Q: The target is a putative tRNA (cytidine(34)-2'-O)-methyltransferase: MEIVLYQPEIAGNVGACIRLSANTNVPLNIIKPLGFNFQENKIRRAGLDYHDLASVSMYENWNEFKKNVNLDNVGYLSSKGNKNIWDVELKKYSHLIFGPESIGLPENIIRESKNIITIPMNSDSRSINLANAVSIVTYEYLRQNYKK

The starting minibinder is: RRWRRFRRPNRSTRRGRVQNFINIALVLFFGPDADEDSPEFLALERALRAAGESGDDDAVDAAFERAERRR

A: Every structure and outcome here comes from computational prediction, with nothing measured in an assay.

Q: How does D57N rate as a change to the binder?

A: Most likely very beneficial, and it becomes the working design. The starting binder has no reliable pose to compare, but N57, in helix 4, hydrogen-bonds to target D49 and the backbone of target Y50. A neutral amide plausibly avoids repulsion between two aspartates.

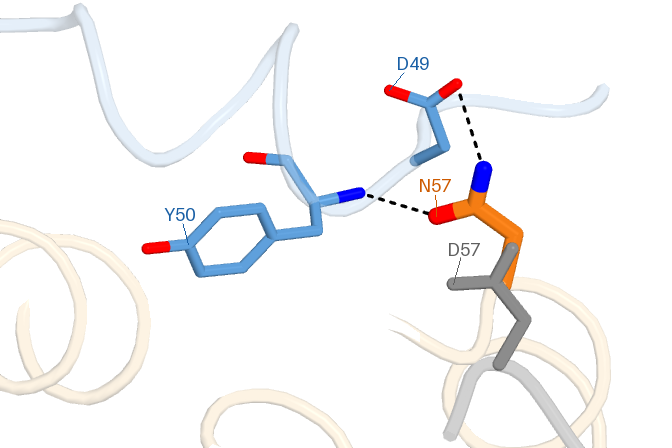
D57N beside target D49 and Y50, with the old side chain gray, the new one orange and target residues blue. In every panel, a dashed line is a polar contact in that particular model; the text counts only contacts that most of the models share.

Q: Is my colleague right that L28W/F64Q binds more poorly than the working design?

A: Yes, predicted binding is far poorer. Binder L28 rests against target F36 and F38, and binder F64 against target R45 and L53; the variant has no dependable placement. Crowding by tryptophan or lost hydrophobic contact could be responsible.

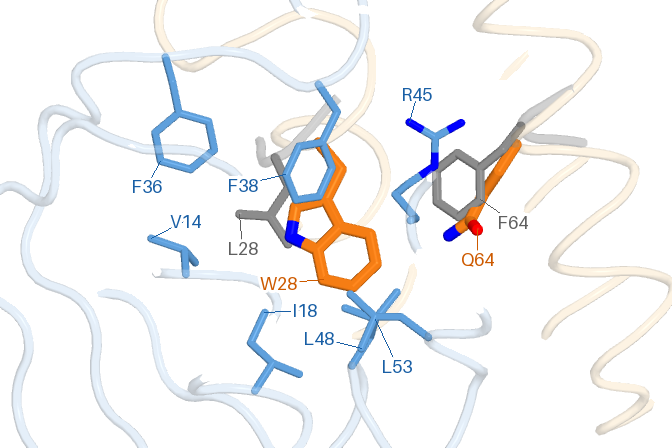
L28W/F64Q overlaid on the earlier pose, near target F36, F38, R45 and L53.

Q: How would you characterise V27E/E65D?

A: Favourable: predicted binding improves, and both mutations are kept. Binder V27 touches target L34 and M58; E27 keeps the M58 contact and forms a salt bridge with target K32, despite nearby E60. Binder D65 pairs with target R45, whereas E65 has no steady partner. Either bridge may help.

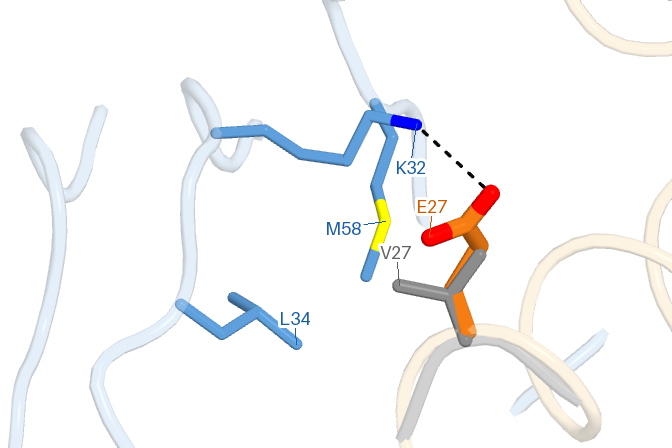
V27E with target K32, L34 and M58.

Q: Does I24D/F29N match, exceed or fall short of the working design?

A: It falls far short, with no convincing predicted pose. Binder I24 sits against target L53, V56 and M58, while binder F29 makes backbone hydrogen bonds with target F38 and Q39. Burying aspartate in that hydrophobic patch is probably costly, though F29N may contribute.

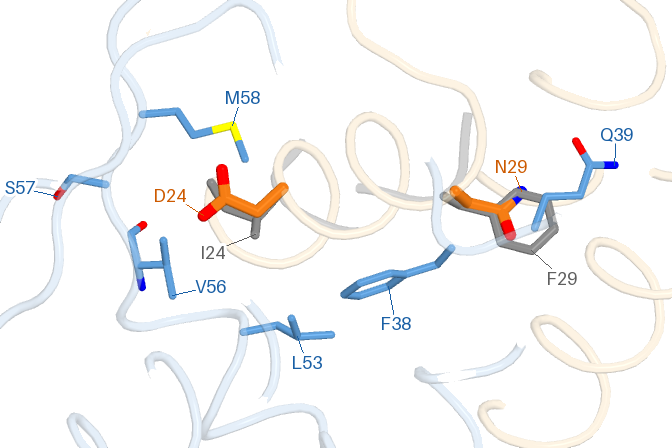
I24D/F29N overlaid on the earlier pose, near target F38, Q39, L53, V56 and M58.

Q: Should V18M/F64E keep, gain or lose binding?

A: It is likely to lose a great deal. Binder V18 leans on target Y50, and binder F64 now on target R44; the variant cannot be placed reliably. Either a poorly fitting methionine or the missing aromatic ring might explain it.

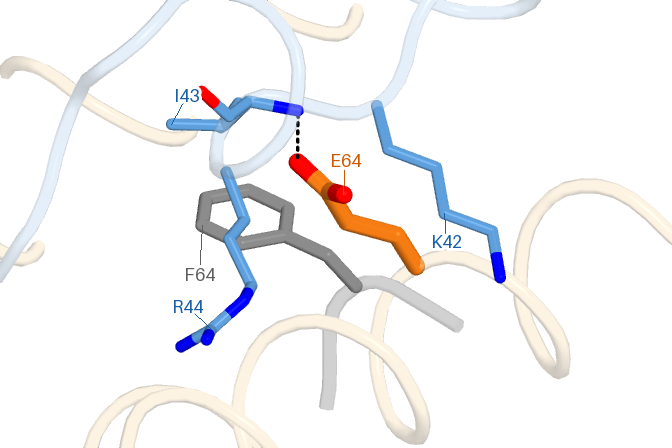
F64E with target K42, I43 and R44.

Q: Is E27G/L28Q affinity-enhancing, affinity-reducing or neutral?

A: Strongly affinity-reducing in the prediction, leaving the pose uncertain. The mutations remove the charge facing target K32 and the leucine against target F36, F38 and M58. Glycine may also loosen the binder's helix 2.

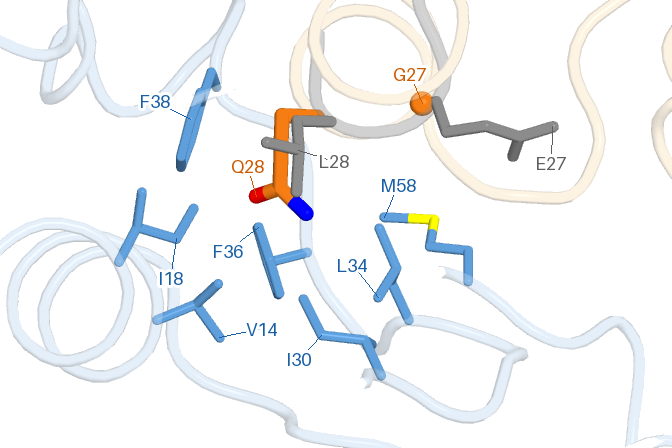
E27G/L28Q overlaid on the earlier pose, near target L34, F36, F38 and M58.

Q: How do you rate E27D/F64L?

A: Most likely very harmful. The binder's shorter D27 still pairs with target K32 but misses M58, and binder position 64 shifts from target R44 to I43. Binder R11 also loses its bond to target V56. Preserving charge and hydrophobicity appears insufficient.

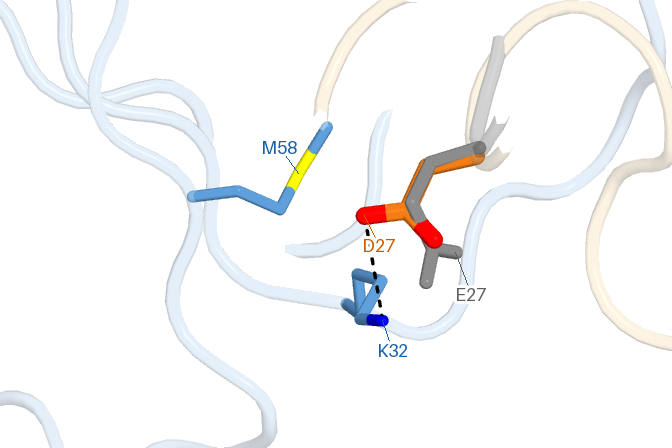
E27D with target K32 and M58.

Q: My colleague expects F29D to weaken binding. Do you agree?

A: Yes, the predicted loss is large. Binder D29 keeps the backbone bond to target Q39 but loses that to F38. Binder R11 and E68 also lose links to target V56 and R45, respectively, suggesting a wider disturbance.

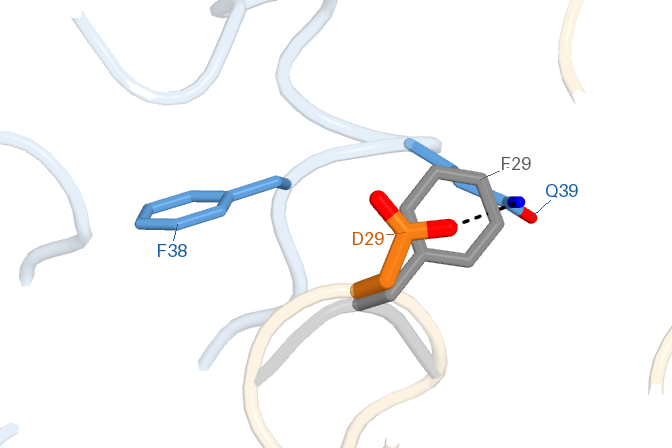
F29D with target F38 and Q39.

Q: What is the effect of E27D/F30Y?

A: Unfavourable: modelled binding suffers. Binder D27 keeps target K32 and M58 this time, while binder Y30 brushes target N37 but no longer Q39. Binder P32 leaves target L34, yet binder N57 gains a bond to target D49. These mixed changes offer no clear explanation.

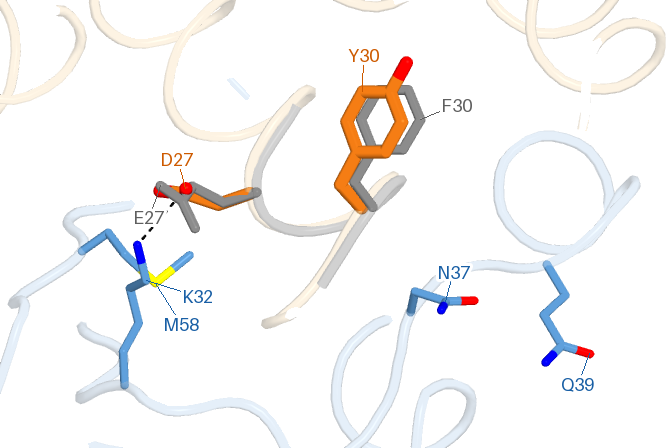
E27D/F30Y with target K32, N37, Q39 and M58.

Q: Where does F6Y/R8L stand against the working design?

A: It is predicted to fall short. Either ring at binder position 6 touches target E60. Binder L8 keeps contact with target Y59 but loses arginine's salt bridge to target E64 and hydrogen bond to N68, plausibly the greater cost.

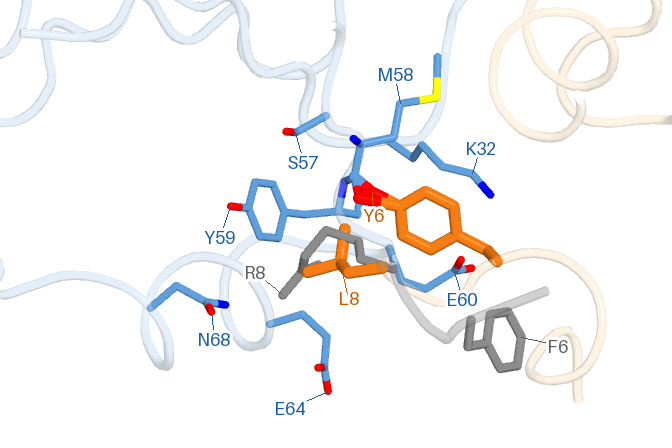
F6Y/R8L with target Y59, E60, E64 and N68.

Q: Is G31V expected to keep, gain or lose binding?

A: A heavy loss is expected. This binder loop position only grazes the target either way, but binder F29 loses its backbone bonds to target F38 and Q39, and binder L28 leaves target M58. Glycine may permit a turn that valine resists.

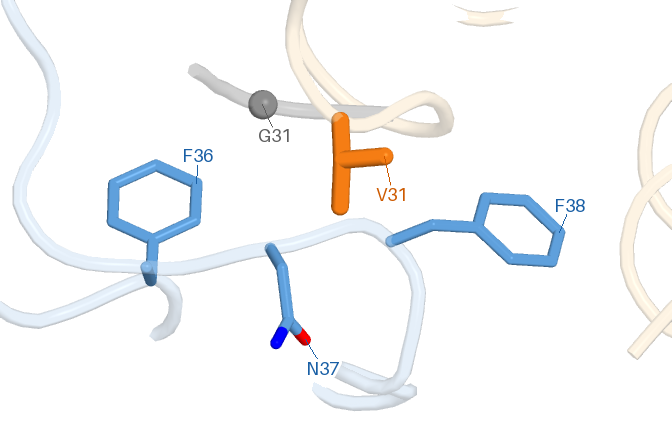
G31V with target F36, N37 and F38.

Q: How would you classify E27R/F30V?

A: Sharply affinity-reducing, by prediction, with no trustworthy pose. Arginine replaces the acidic partner of target K32, probably introducing repulsion. Binder F30 only skims target N37 and Q39, though its mutation could matter too.

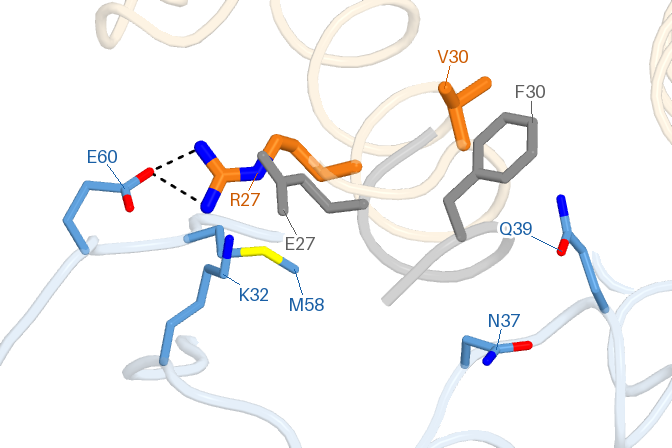
E27R/F30V with target K32, N37, Q39, M58 and E60.

Q: What rating does G52V/D65Y get?

A: Very harmful, most likely. Binder V52 makes fuller contact with target Y50, but binder Y65 trades the salt bridge with target R45 for a glancing touch on R44. Binder N57 and E68 also lose bonds to target Y50 and R45. These polar losses may outweigh the added packing.

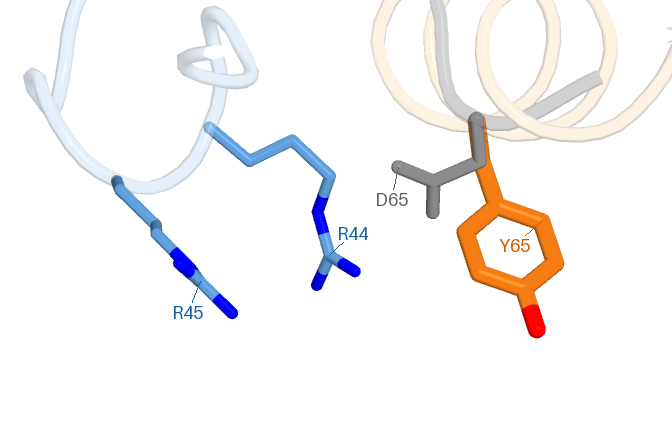
D65Y with target R44 and R45.

Q: Does F29S bind more poorly, as my colleague suspects?

A: Yes, computed binding is weaker. Binder S29 loses the backbone bonds to target F38 and Q39, and binder E68 its bridge to target R45. Phenylalanine may position the backbone, though the contacts don't explain why aspartate fares worse than serine.

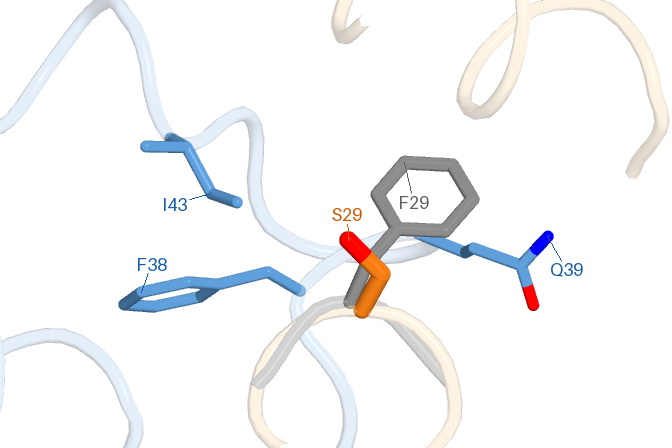
F29S with target F38, Q39 and I43.

Q: How would you describe the effect of R11I?

A: Neutral: predicted binding is about the same, so the working design stands. Arginine's hydrogen bonds to target S55, V56 and S57 give way to a light touch on A54. A new bond from binder R17 to target S55 may compensate.

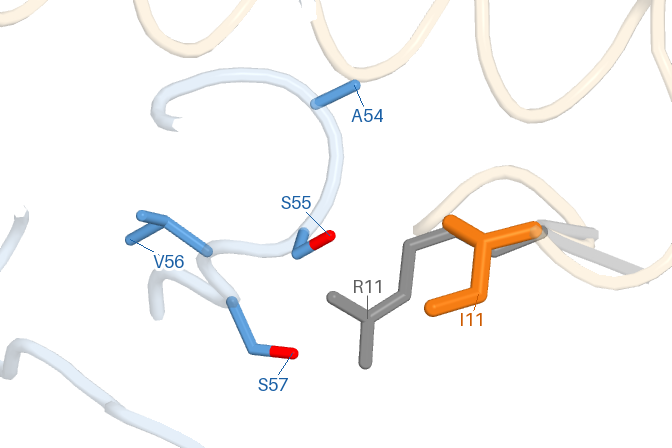
R11I with target A54, S55, V56 and S57.

Q: Does R11K/I24V match, exceed or trail the working design?

A: It exceeds it in predicted binding, and both mutations carry forward. Binder K11 keeps the bonds to target S55 and S57 but not V56, and binder V24 still meets target L53, V56 and M58. Binder R8 gains contact with target M58, and binder R17 with target H51 and A54, perhaps because smaller side chains allow closer seating.

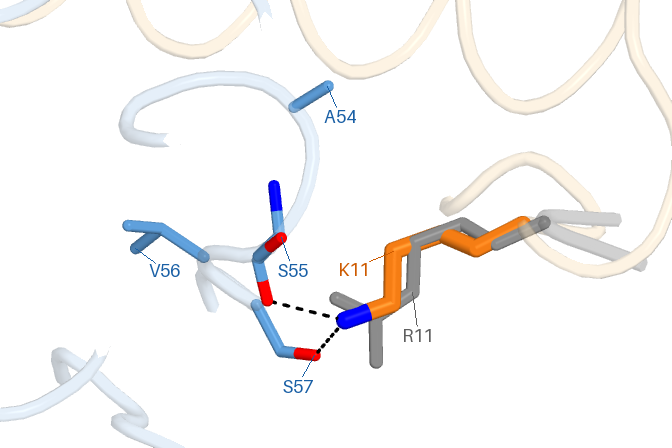
R11K with target A54, S55, V56 and S57.

Q: Would F6W keep, gain or lose binding?

A: It likely keeps about the same binding, and is not adopted. Binder W6 loses contact with target E60, and binder L28 exchanges target F38 for I43, while binder R71 picks up F38. Gains and losses may cancel.

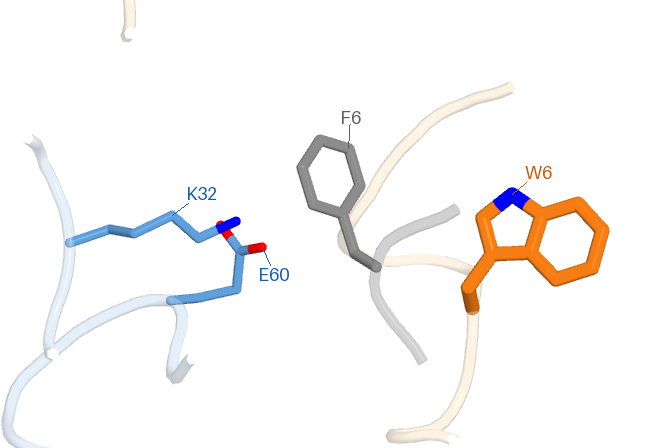
F6W with target K32 and E60.

Q: Does G55E/D61T enhance affinity, reduce it or leave it alone?

A: It enhances predicted affinity, and both mutations stay. Where glycine has no steady contact, binder E55 lies against target Y50 and hydrogen-bonds to H51, replacing binder R17 as that histidine's partner. Binder position 61 has no lasting contact either way, so E55 is the more obvious explanation, though it is not tried alone.

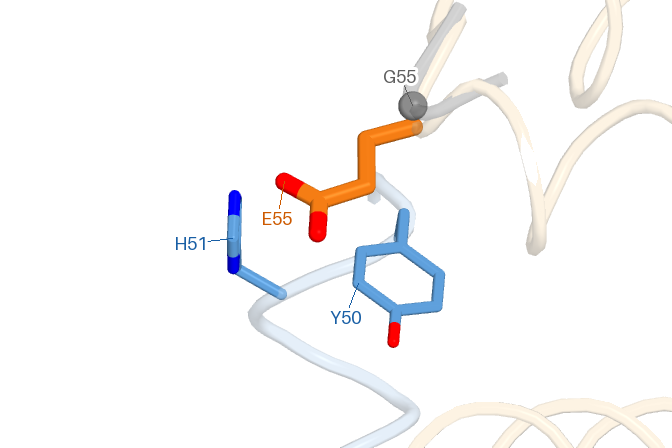
G55E with target Y50 and H51.

Q: Which design is best overall?

A: R11K/I24V/V27E/G55E/D57N/D61T/E65D, which has a confidently modelled interface and far better predicted binding than the start: RRWRRFRRPNKSTRRGRVQNFINVALELFFGPDADEDSPEFLALERALRAAGESEDNDAVTAAFDRAERRR

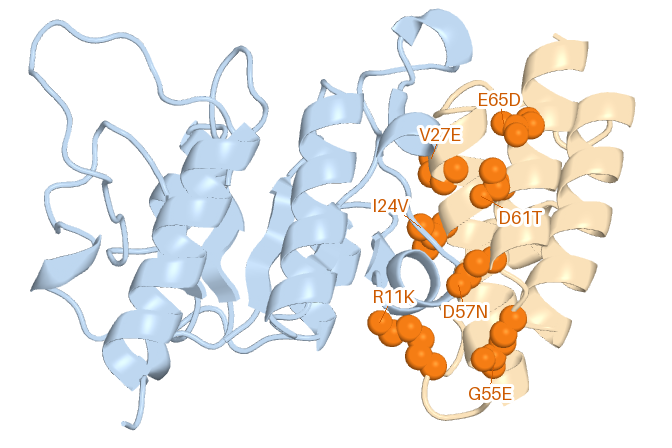
The final complex, with the target pale blue, the binder pale orange and side chains that differ from the start as orange spheres.

Q: What does this target want from a binder?

A: The predictions favour a hydrophobic face on helix 2: binder V18, F21, V24 and L28 against target Y50, L53, V56, M58 and F36, supported by binder F64 from helix 4.

Around it, they favour complementary charges: binder R8 with target E64, binder E27 with target K32, and binder D65 and E68 with target R44. Neutral N57 on the binder suits target D49 and is the only gain traced to a single mutation. Binder K11, R17 and N20 hydrogen-bond along target A54 to S57, and binder E55 reaches target H51.

They also favour keeping binder F29 and G31, probably for backbone shape. Avoid polar replacements at binder positions 24, 28 and 64, shortening E27, or removing the charges at 8, 27 and 65, although these warnings rest on paired mutations.